The surface that this nanobody covered on its target, an MmcQ/YjbR family DNA-binding protein, centred on a loop with exposed backbone, a phenylalanine and an aspartate. Around the loop lay several aromatic side chains and a helical lysine and arginine. Structures and binding outcomes alike were predicted in silico, and none was measured.

Target sequence: MTKETITKINREPDFCRIYGSVFLTSDPKYKRMARYVVYLETEEAFANLMVFKEENKLFADKPGLWYPAPAHDFADYVLFVTTNRAFADFSVYYTKSRSFAGCRQ

Starting binder sequence: QLQLQESGPGLVKPSETLSLTCTVSGGPVLVEGYYTGWIRQPPGKGLEWIGHIRETGLTNYNPSLENRVTISVDTSKNQFSLKLSSVTAADTAVYYCARIDIDYETILHRGQGTLVTVSS

The predicted pose of the binder on its target:
């Protein structure tokens, strides 16, 4: 693997690698605990990250595969959902296709 | 006291690149807990968010401007910049640089603004 290839991999935004148990909340008491502030897009073309919701925690094993955590104590990541795109770190679209999960190019 | 000041050409030809610089004084250009970014107000319209960057280097851009916008930072000059390519008359606006409080979702500081006109 060349140095250029390694550099490209390392330049991907950190949120592209989120997977596992994810606690999404709009409750302000959790905002300071949240690692990122996210906006939920209703149109695929506008999102930074395509997410597939897994129904079993064990299947959320690759970037973009998120199992909805029931509480922050059970989550690998806590994310705060904003209603205003201008105050988000990044945006997410929920895809119904597992193969589409991941960051947009 | 933190101050933000926009600078750049007030007139840009169609299809060219709009380029603005914001000089920050009274504090660092990047601060944990805040976005550093750009907003604009076209004539007779409301404010439109362009994009922002964090202290981590994470950028987020308005999807309507997606492939045309770049925000960058020069920490040695305590400045950050906006480049908007392929401009049209629709990009005529007053441009503001701003510091946005992430926790309270509010514009904490804003420059006076600079009018950029896109015209032949």
């Amino acid at each position: 693997m060349t140095k250029e290839t390694i550099t490209k991999i390392n330049r991907e935004p950190d949120f592209c690698r989120i997977y596992g148990s994810v606690f999404l909340t709009s409750d302000p008491k959790y905002k300071r605990m949240a690692r990122y502030v996210v906006y939920l897009e209703t149109e695929e073309a506008f999102a930074n990250l395509m997410v597939f919701k897994e129904e079993n925690k064990l299947f959320a094993d690759k970037p973009g595969l998120w199992y909805p955590a029931p509480a922050h104590d059970f989550a690998d990541y806590v994310l705060f959902v904003t209603t205003n795109r201008a105050f988000a770190d990044f945006s997410v679209y929920y895809t119904k296709s597992r193969s589409f999960a991941g960051c947009r190019q | 006291q933190l101050q933000l000041q926009e600078s750049g050409p007030g007139l840009v030809k169609p299809s060219e690149t709009l380029s603005l610089t914001c000089t920050v004084s009274g504090g660092p250009v990047l601060v944990e807990g805040y976005y550093t970014g750009w907003i604009r107000q076209p004539p007779g319209k409301g404010l439109e968010w362009i994009g922002h960057i964090r202290e981590t280097g994470l950028t987020n851009y308005n999807p309507s401007l997606e492939n045309r916008v770049t925000i960058s930072v020069d920490t040695s000059k305590n400045q950050f910049s906006l480049k908007l390519s392929s401009v049209t008359a629709a990009d005529t606006a007053v441009y503001y640089c701003a510091r946005i409080d992430i926790d309270y979702e509010t514009i904490l500081h804003r420059g006076q603004g600079t009018l950029v006109t896109v015209s032949s």

Residues are numbered sequentially along each chain, not by an antibody scheme. In the starting model, the binder's Y35, H52 and N60 hydrogen-bonded to the backbone of the target loop between A86 and D89, and its R54 paired with D89. Binder L58 lay against target F15 and Y36, while CDR3 reached the target's F87, K31 and R32. Each mutant was made from the best design so far, the current lead, and compared with it.

Taken alone, I100->L in CDR3 gave a mutant predicted to bind far more tightly than the start. Both side chains rested against target F87, so the contacts did not explain the gain, though leucine, which branches farther from the backbone, may have fitted the ring better. This mutant became the current lead.

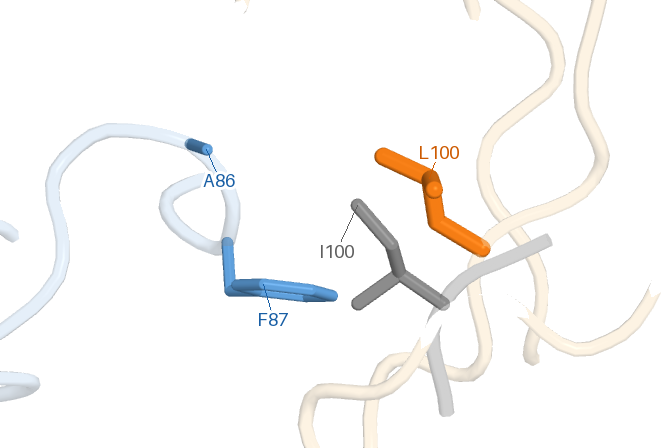
I100->L beside target A86 and F87, with the old side chain in gray, the new one in orange and target residues in blue. These views use one predicted model apiece and draw its polar contacts as dashes; some don't hold up in repeat predictions, and the text doesn't count them.

With R54->N in CDR2, the modelled binder engaged the target far worse than the current lead did. The salt bridge to target D89 became a neutral hydrogen bond, and new packing between binder Y35 and target A88 did not compensate. Asparagine probably lacked the charge and reach that suited this carboxylate.

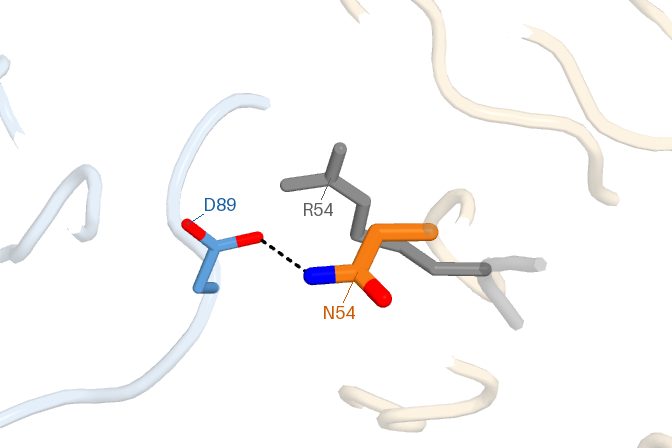
R54->N beside target D89.

Y35->W in CDR1 was computed to be a strongly affinity-reducing change. The tyrosine had packed against target F87 and hydrogen-bonded both to D89 and to the backbone of F87, A88 and D89. The mutant could not be placed reliably on the target. Tryptophan is larger and has no hydroxyl, which plausibly made it a poor match for that polar network.

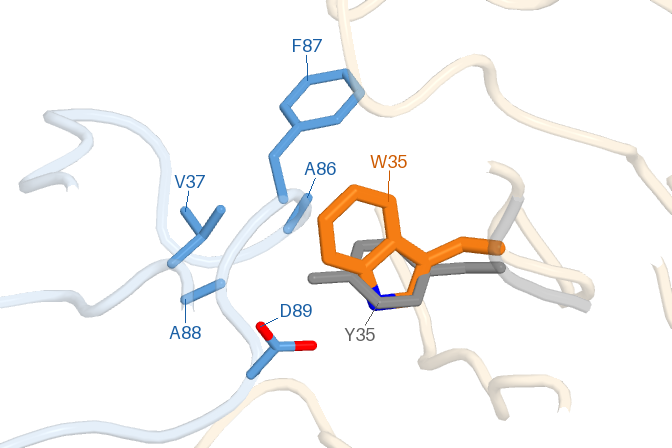
Y35->W among target V37, A86, F87, A88 and D89.

On its own, N60->F in CDR2 was expected to leave binding much weaker than the current lead's. Asparagine had hydrogen-bonded to the backbone of target A88 and leaned on D89, whereas phenylalanine yielded no trustworthy binding arrangement. Its ring could not supply that bond and may also have crowded the loop.

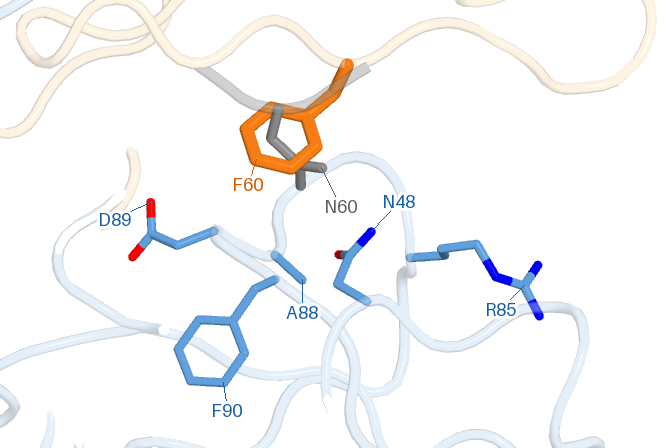
N60->F near target N48, R85, A88, D89 and F90.

With L100->T in CDR3, predicted engagement fell far below that of the current lead. Leucine had packed against target F87, but with threonine the binder's position became uncertain. A short, polar side chain was probably a poor partner for the phenyl ring.

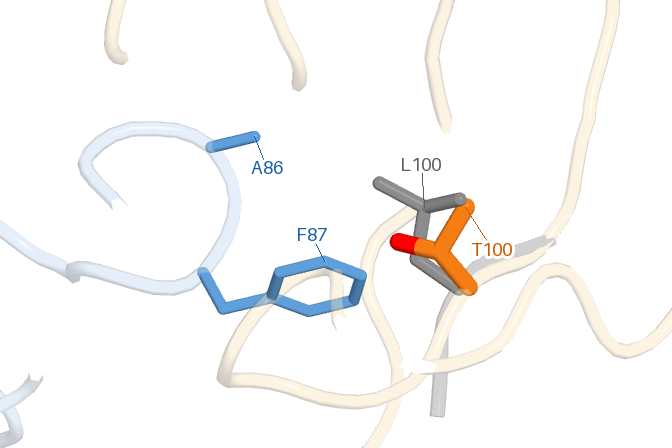
L100->T laid onto the current lead's pose, with target A86 and F87.

The CDR3 mutation T106->V was roughly affinity-neutral in the predictions and was not carried forward. Threonine and valine, which are similar in shape, each only grazed target F87, suggesting that the hydroxyl contributed little.

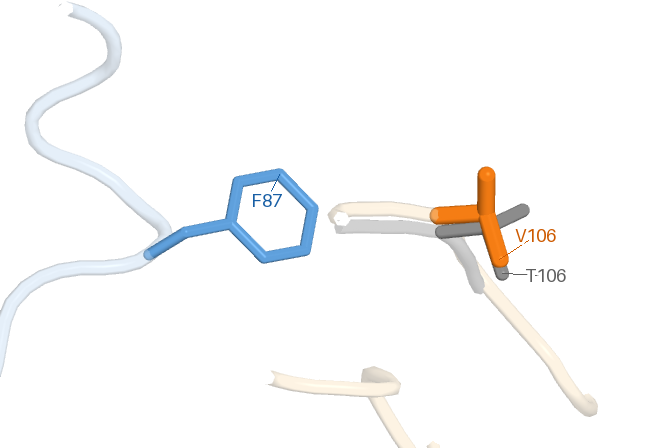
T106->V beside target F87.

By itself, T59->K in CDR2 was predicted to make binding far looser than in the current lead. Threonine had only brushed target D89, yet the lysine mutant had no dependable placement. So slight a contact did not explain the loss. One possibility was that lysine disturbed the binder segment carrying L58 and N60, both of which met the target.

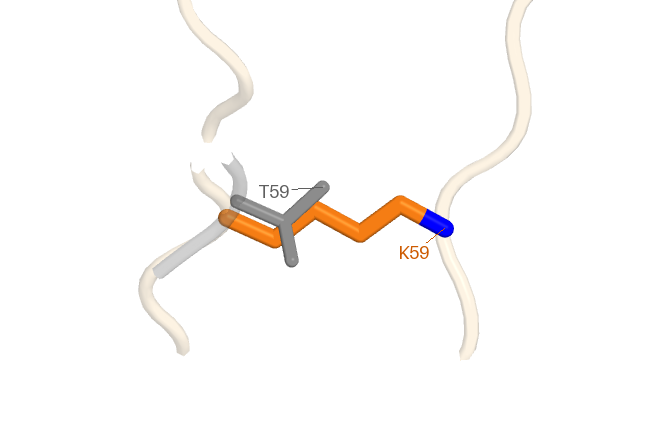
T59->K, with no target residue close enough to be drawn.

With Y35->R in place, the target was engaged far worse in the model than by the current lead. Tyrosine's hydrogen bonds to the target loop and its packing on F87 gave way to an unresolved complex. Arginine might seem a natural partner for target D89, but a flexible cation apparently could not stand in for a hydroxyl held on a rigid ring.

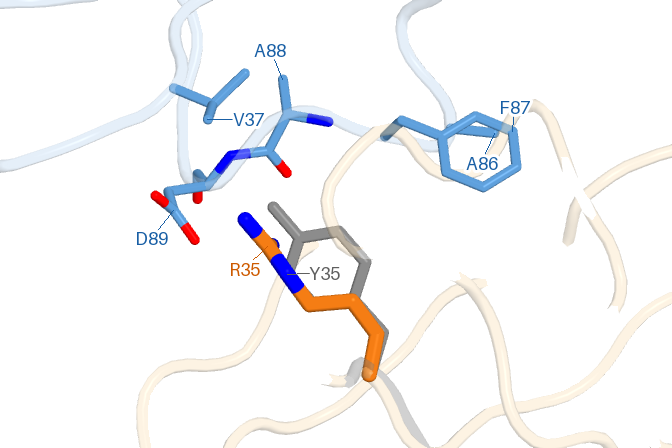
Y35->R laid onto the current lead's pose, with target V37 and A86 through D89.

R54->K came out as a large loss of predicted affinity. Lysine kept the salt bridge to target D89, packed against it and added a hydrogen bond to the backbone of target R35. However, the binder shifted, and its D103 lost a salt bridge to target R32. The cost may have come from that wider rearrangement, since the local charge pair survived.

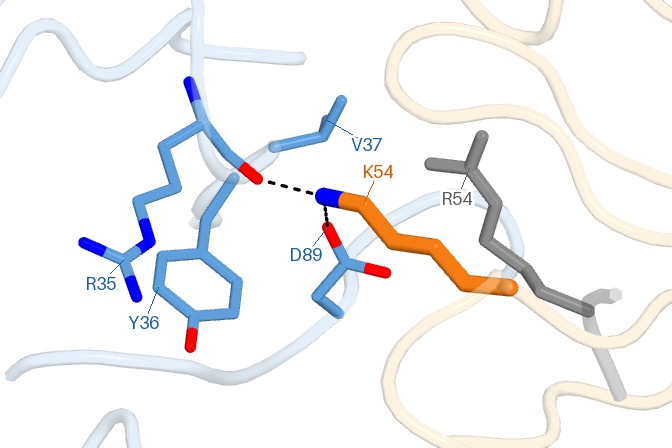
R54->K near target R35, Y36, V37 and D89.

Taken alone, N60->Q was expected to bind the target much less tightly than the current lead. Asparagine's bond to the backbone of target A88 and its packing on D89 had no clear counterpart, because the mutant could not be positioned with confidence. Glutamine carries the same amide one carbon farther out, so length appeared to matter here.

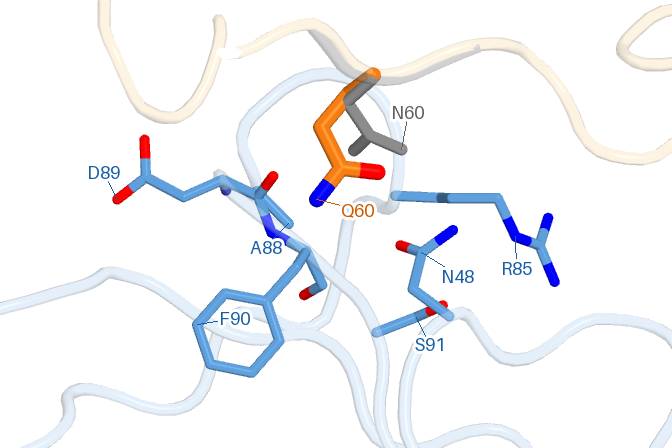
N60->Q laid onto the current lead's pose, with target N48, R85 and A88 through S91.

With N60->S, modelled engagement was worse than the current lead's. Serine lost the hydrogen bond to target A88 and made only faint contact with A88 and D89. It was probably too short to do asparagine's job, although it cost less than the larger phenylalanine or glutamine had.

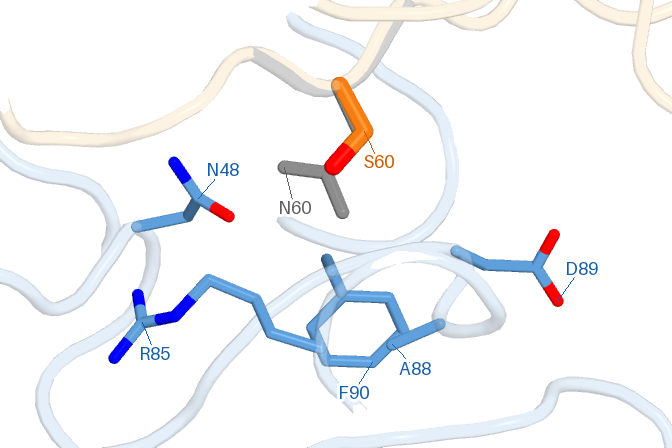
N60->S near target N48, R85, A88, D89 and F90.

D103->L in CDR3 was computed to be an affinity-enhancing change. Leucine gave up the salt bridge to target R32 but kept the backbone hydrogen bond to K31 and packed against both residues. Binder Y35 also gained packing on target A88. Lysine and arginine have long hydrocarbon stems, and covering them may have been worth more than an ion pair competing with water. This mutant, carrying both L100 and L103, became the current lead.

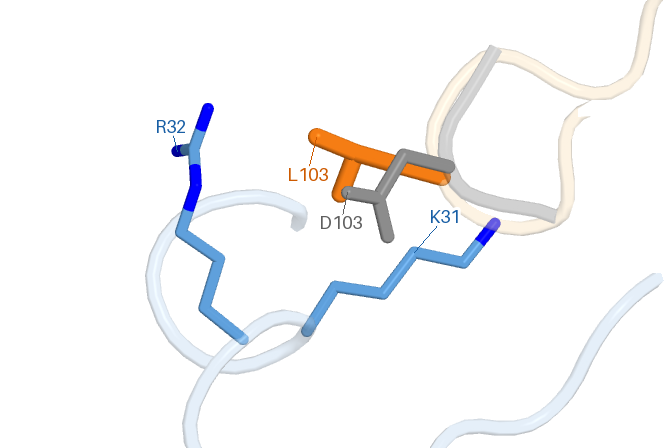
D103->L beside target K31 and R32.

On that background, L100->V was predicted to bind less tightly than the current lead. Valine still met target F87, as leucine had. Isoleucine, threonine and valine all branch next to the backbone and all trailed leucine, which suggested that shape mattered here as well as hydrophobicity.

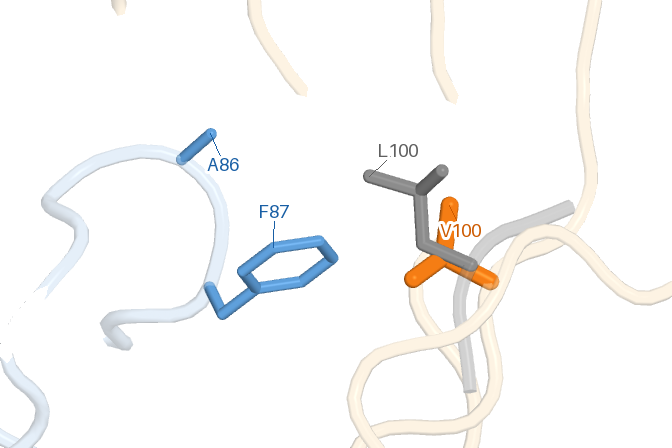
L100->V beside target A86 and F87.

With Y104->L in CDR3, the modelled binder engaged the target about as well as the current lead. Tyrosine had only skimmed target R32, and leucine made no consistent contact, so the ring seemed to add little to the interface. The lead kept Y104.

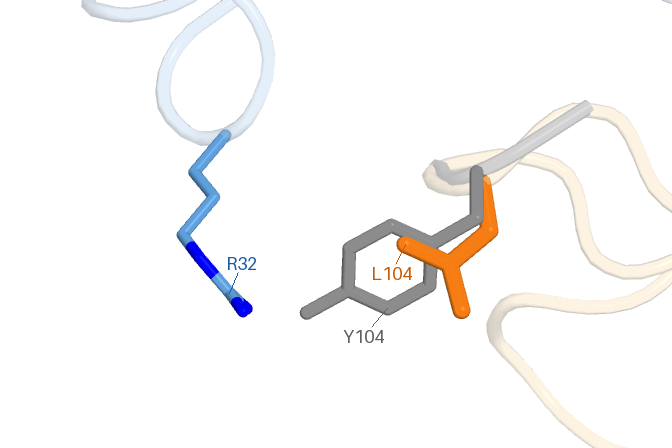
Y104->L beside target R32.

R54->K, now made in the lead carrying L103, was about neutral for predicted affinity and was not adopted. Lysine retained arginine's salt bridge to target D89 and also packed against it. The same mutation had been very costly alongside binder D103, the only difference between the backgrounds. Perhaps leucine's packing accommodated the swap more readily than aspartate's salt bridge had.

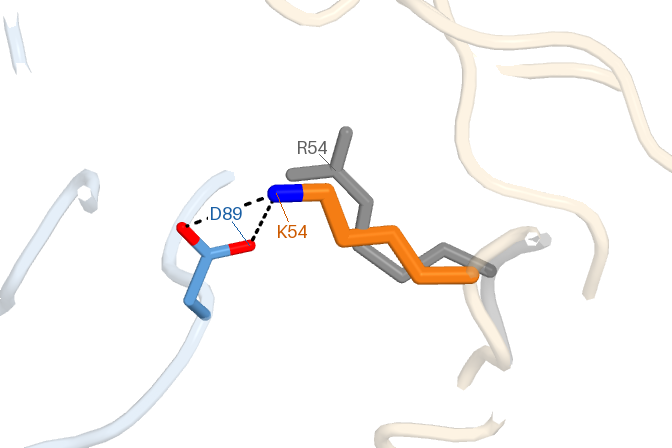
R54->K beside target D89.

By itself, Y35->M was expected to weaken binding greatly relative to the current lead. Methionine still lay against target F87 and D89, but tyrosine's hydrogen bonds and its packing on A88 were gone. Together with the tryptophan and arginine mutants, this pointed to a need for a precisely placed phenolic hydroxyl.

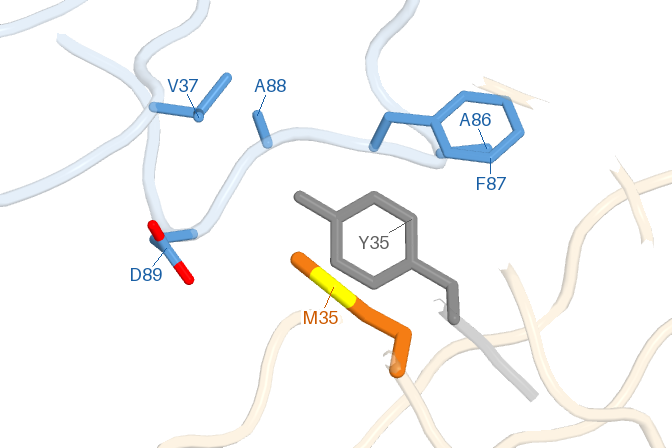
Y35->M among target V37, A86, F87, A88 and D89.

With R54->H in place, predicted engagement was far poorer than the current lead's. The salt bridge to target D89 dwindled to a marginal contact, and new packing of binder L58 on target P13 did not make up for it. Histidine is shorter than arginine and mostly uncharged at neutral pH, so it probably shared asparagine's shortcomings.

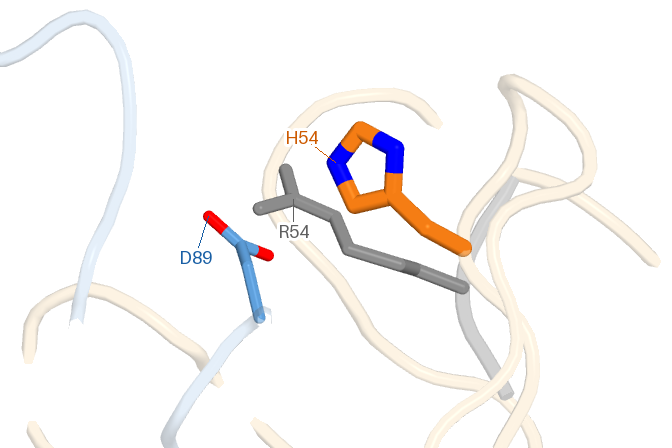
R54->H beside target D89.

T106->Y was an affinity-reducing change in the model. Tyrosine, like threonine, scarcely reached target F87, leaving the loss unexplained by contacts. Since valine had been tolerated, the extra bulk may have been unfavorable within CDR3.

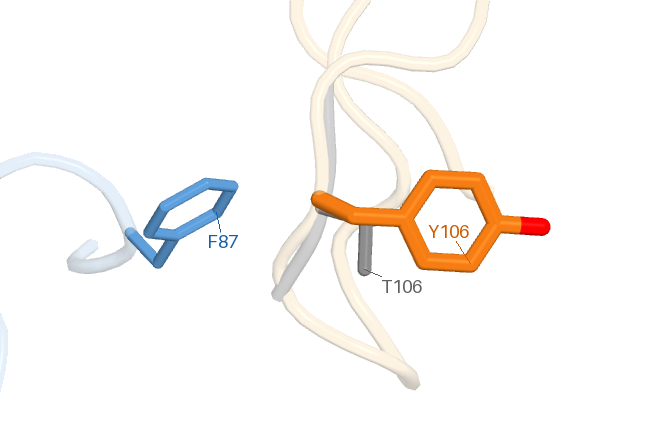
T106->Y beside target F87.

Taken alone, L58->V in CDR2 gave a mutant predicted to bind less tightly than the current lead. Leucine had spanned target F15, Y36 and D89, whereas valine reached only F15. The shorter side chain presumably left part of this largely aromatic patch uncovered.

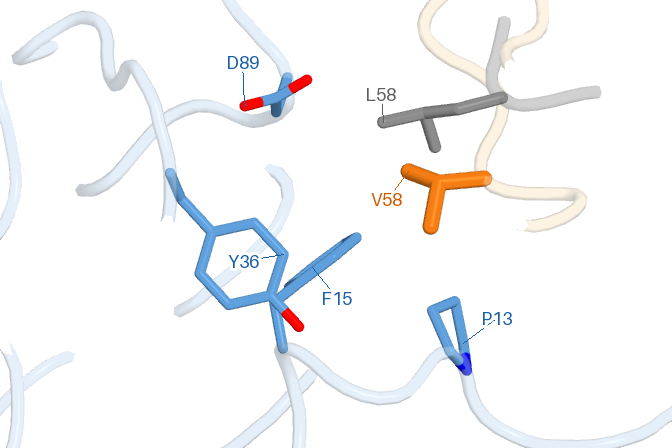
L58->V near target P13, F15, Y36 and D89.

The best design overall carried I100->L and D103->L. It was predicted to bind far better than the start, and its interface was modelled with confidence.

Final binder sequence: QLQLQESGPGLVKPSETLSLTCTVSGGPVLVEGYYTGWIRQPPGKGLEWIGHIRETGLTNYNPSLENRVTISVDTSKNQFSLKLSSVTAADTAVYYCARLDILYETILHRGQGTLVTVSS

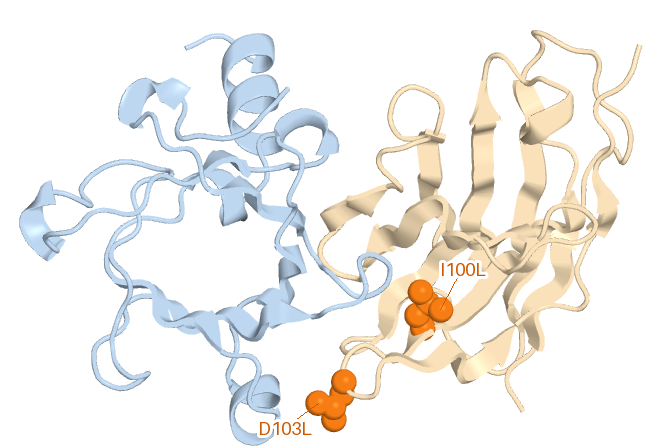
The final complex, with the target in pale blue, the binder in pale orange and the side chains from I100->L and D103->L as orange spheres.

The predictions favored a binder that met the target's A86 to D89 loop with closely fitted polar groups. That meant tyrosine at binder position 35 and asparagine at 60, where every replacement tried lost ground. Position 54 called for a long, positive side chain facing target D89, with arginine the safer choice because lysine matched it only alongside L103. Binder W49, H52, P63, I102 and E105 also contacted the target but were never varied, so their preferences remained untested.

Around that polar core, the predictions favored leucine at binder position 100 against target F87, at 103 against K31 and R32, and at 58 across F15 and Y36. At the margins, binder position 104 tolerated leucine and 106 tolerated valine. The changes to avoid, by the same predictions, were side chains branched next to the backbone at 58 or 100, a neutral residue at 54, lysine at 59, a bulky ring at 106, and any loss of the hydrogen bonds that Y35 and N60 made to the target loop.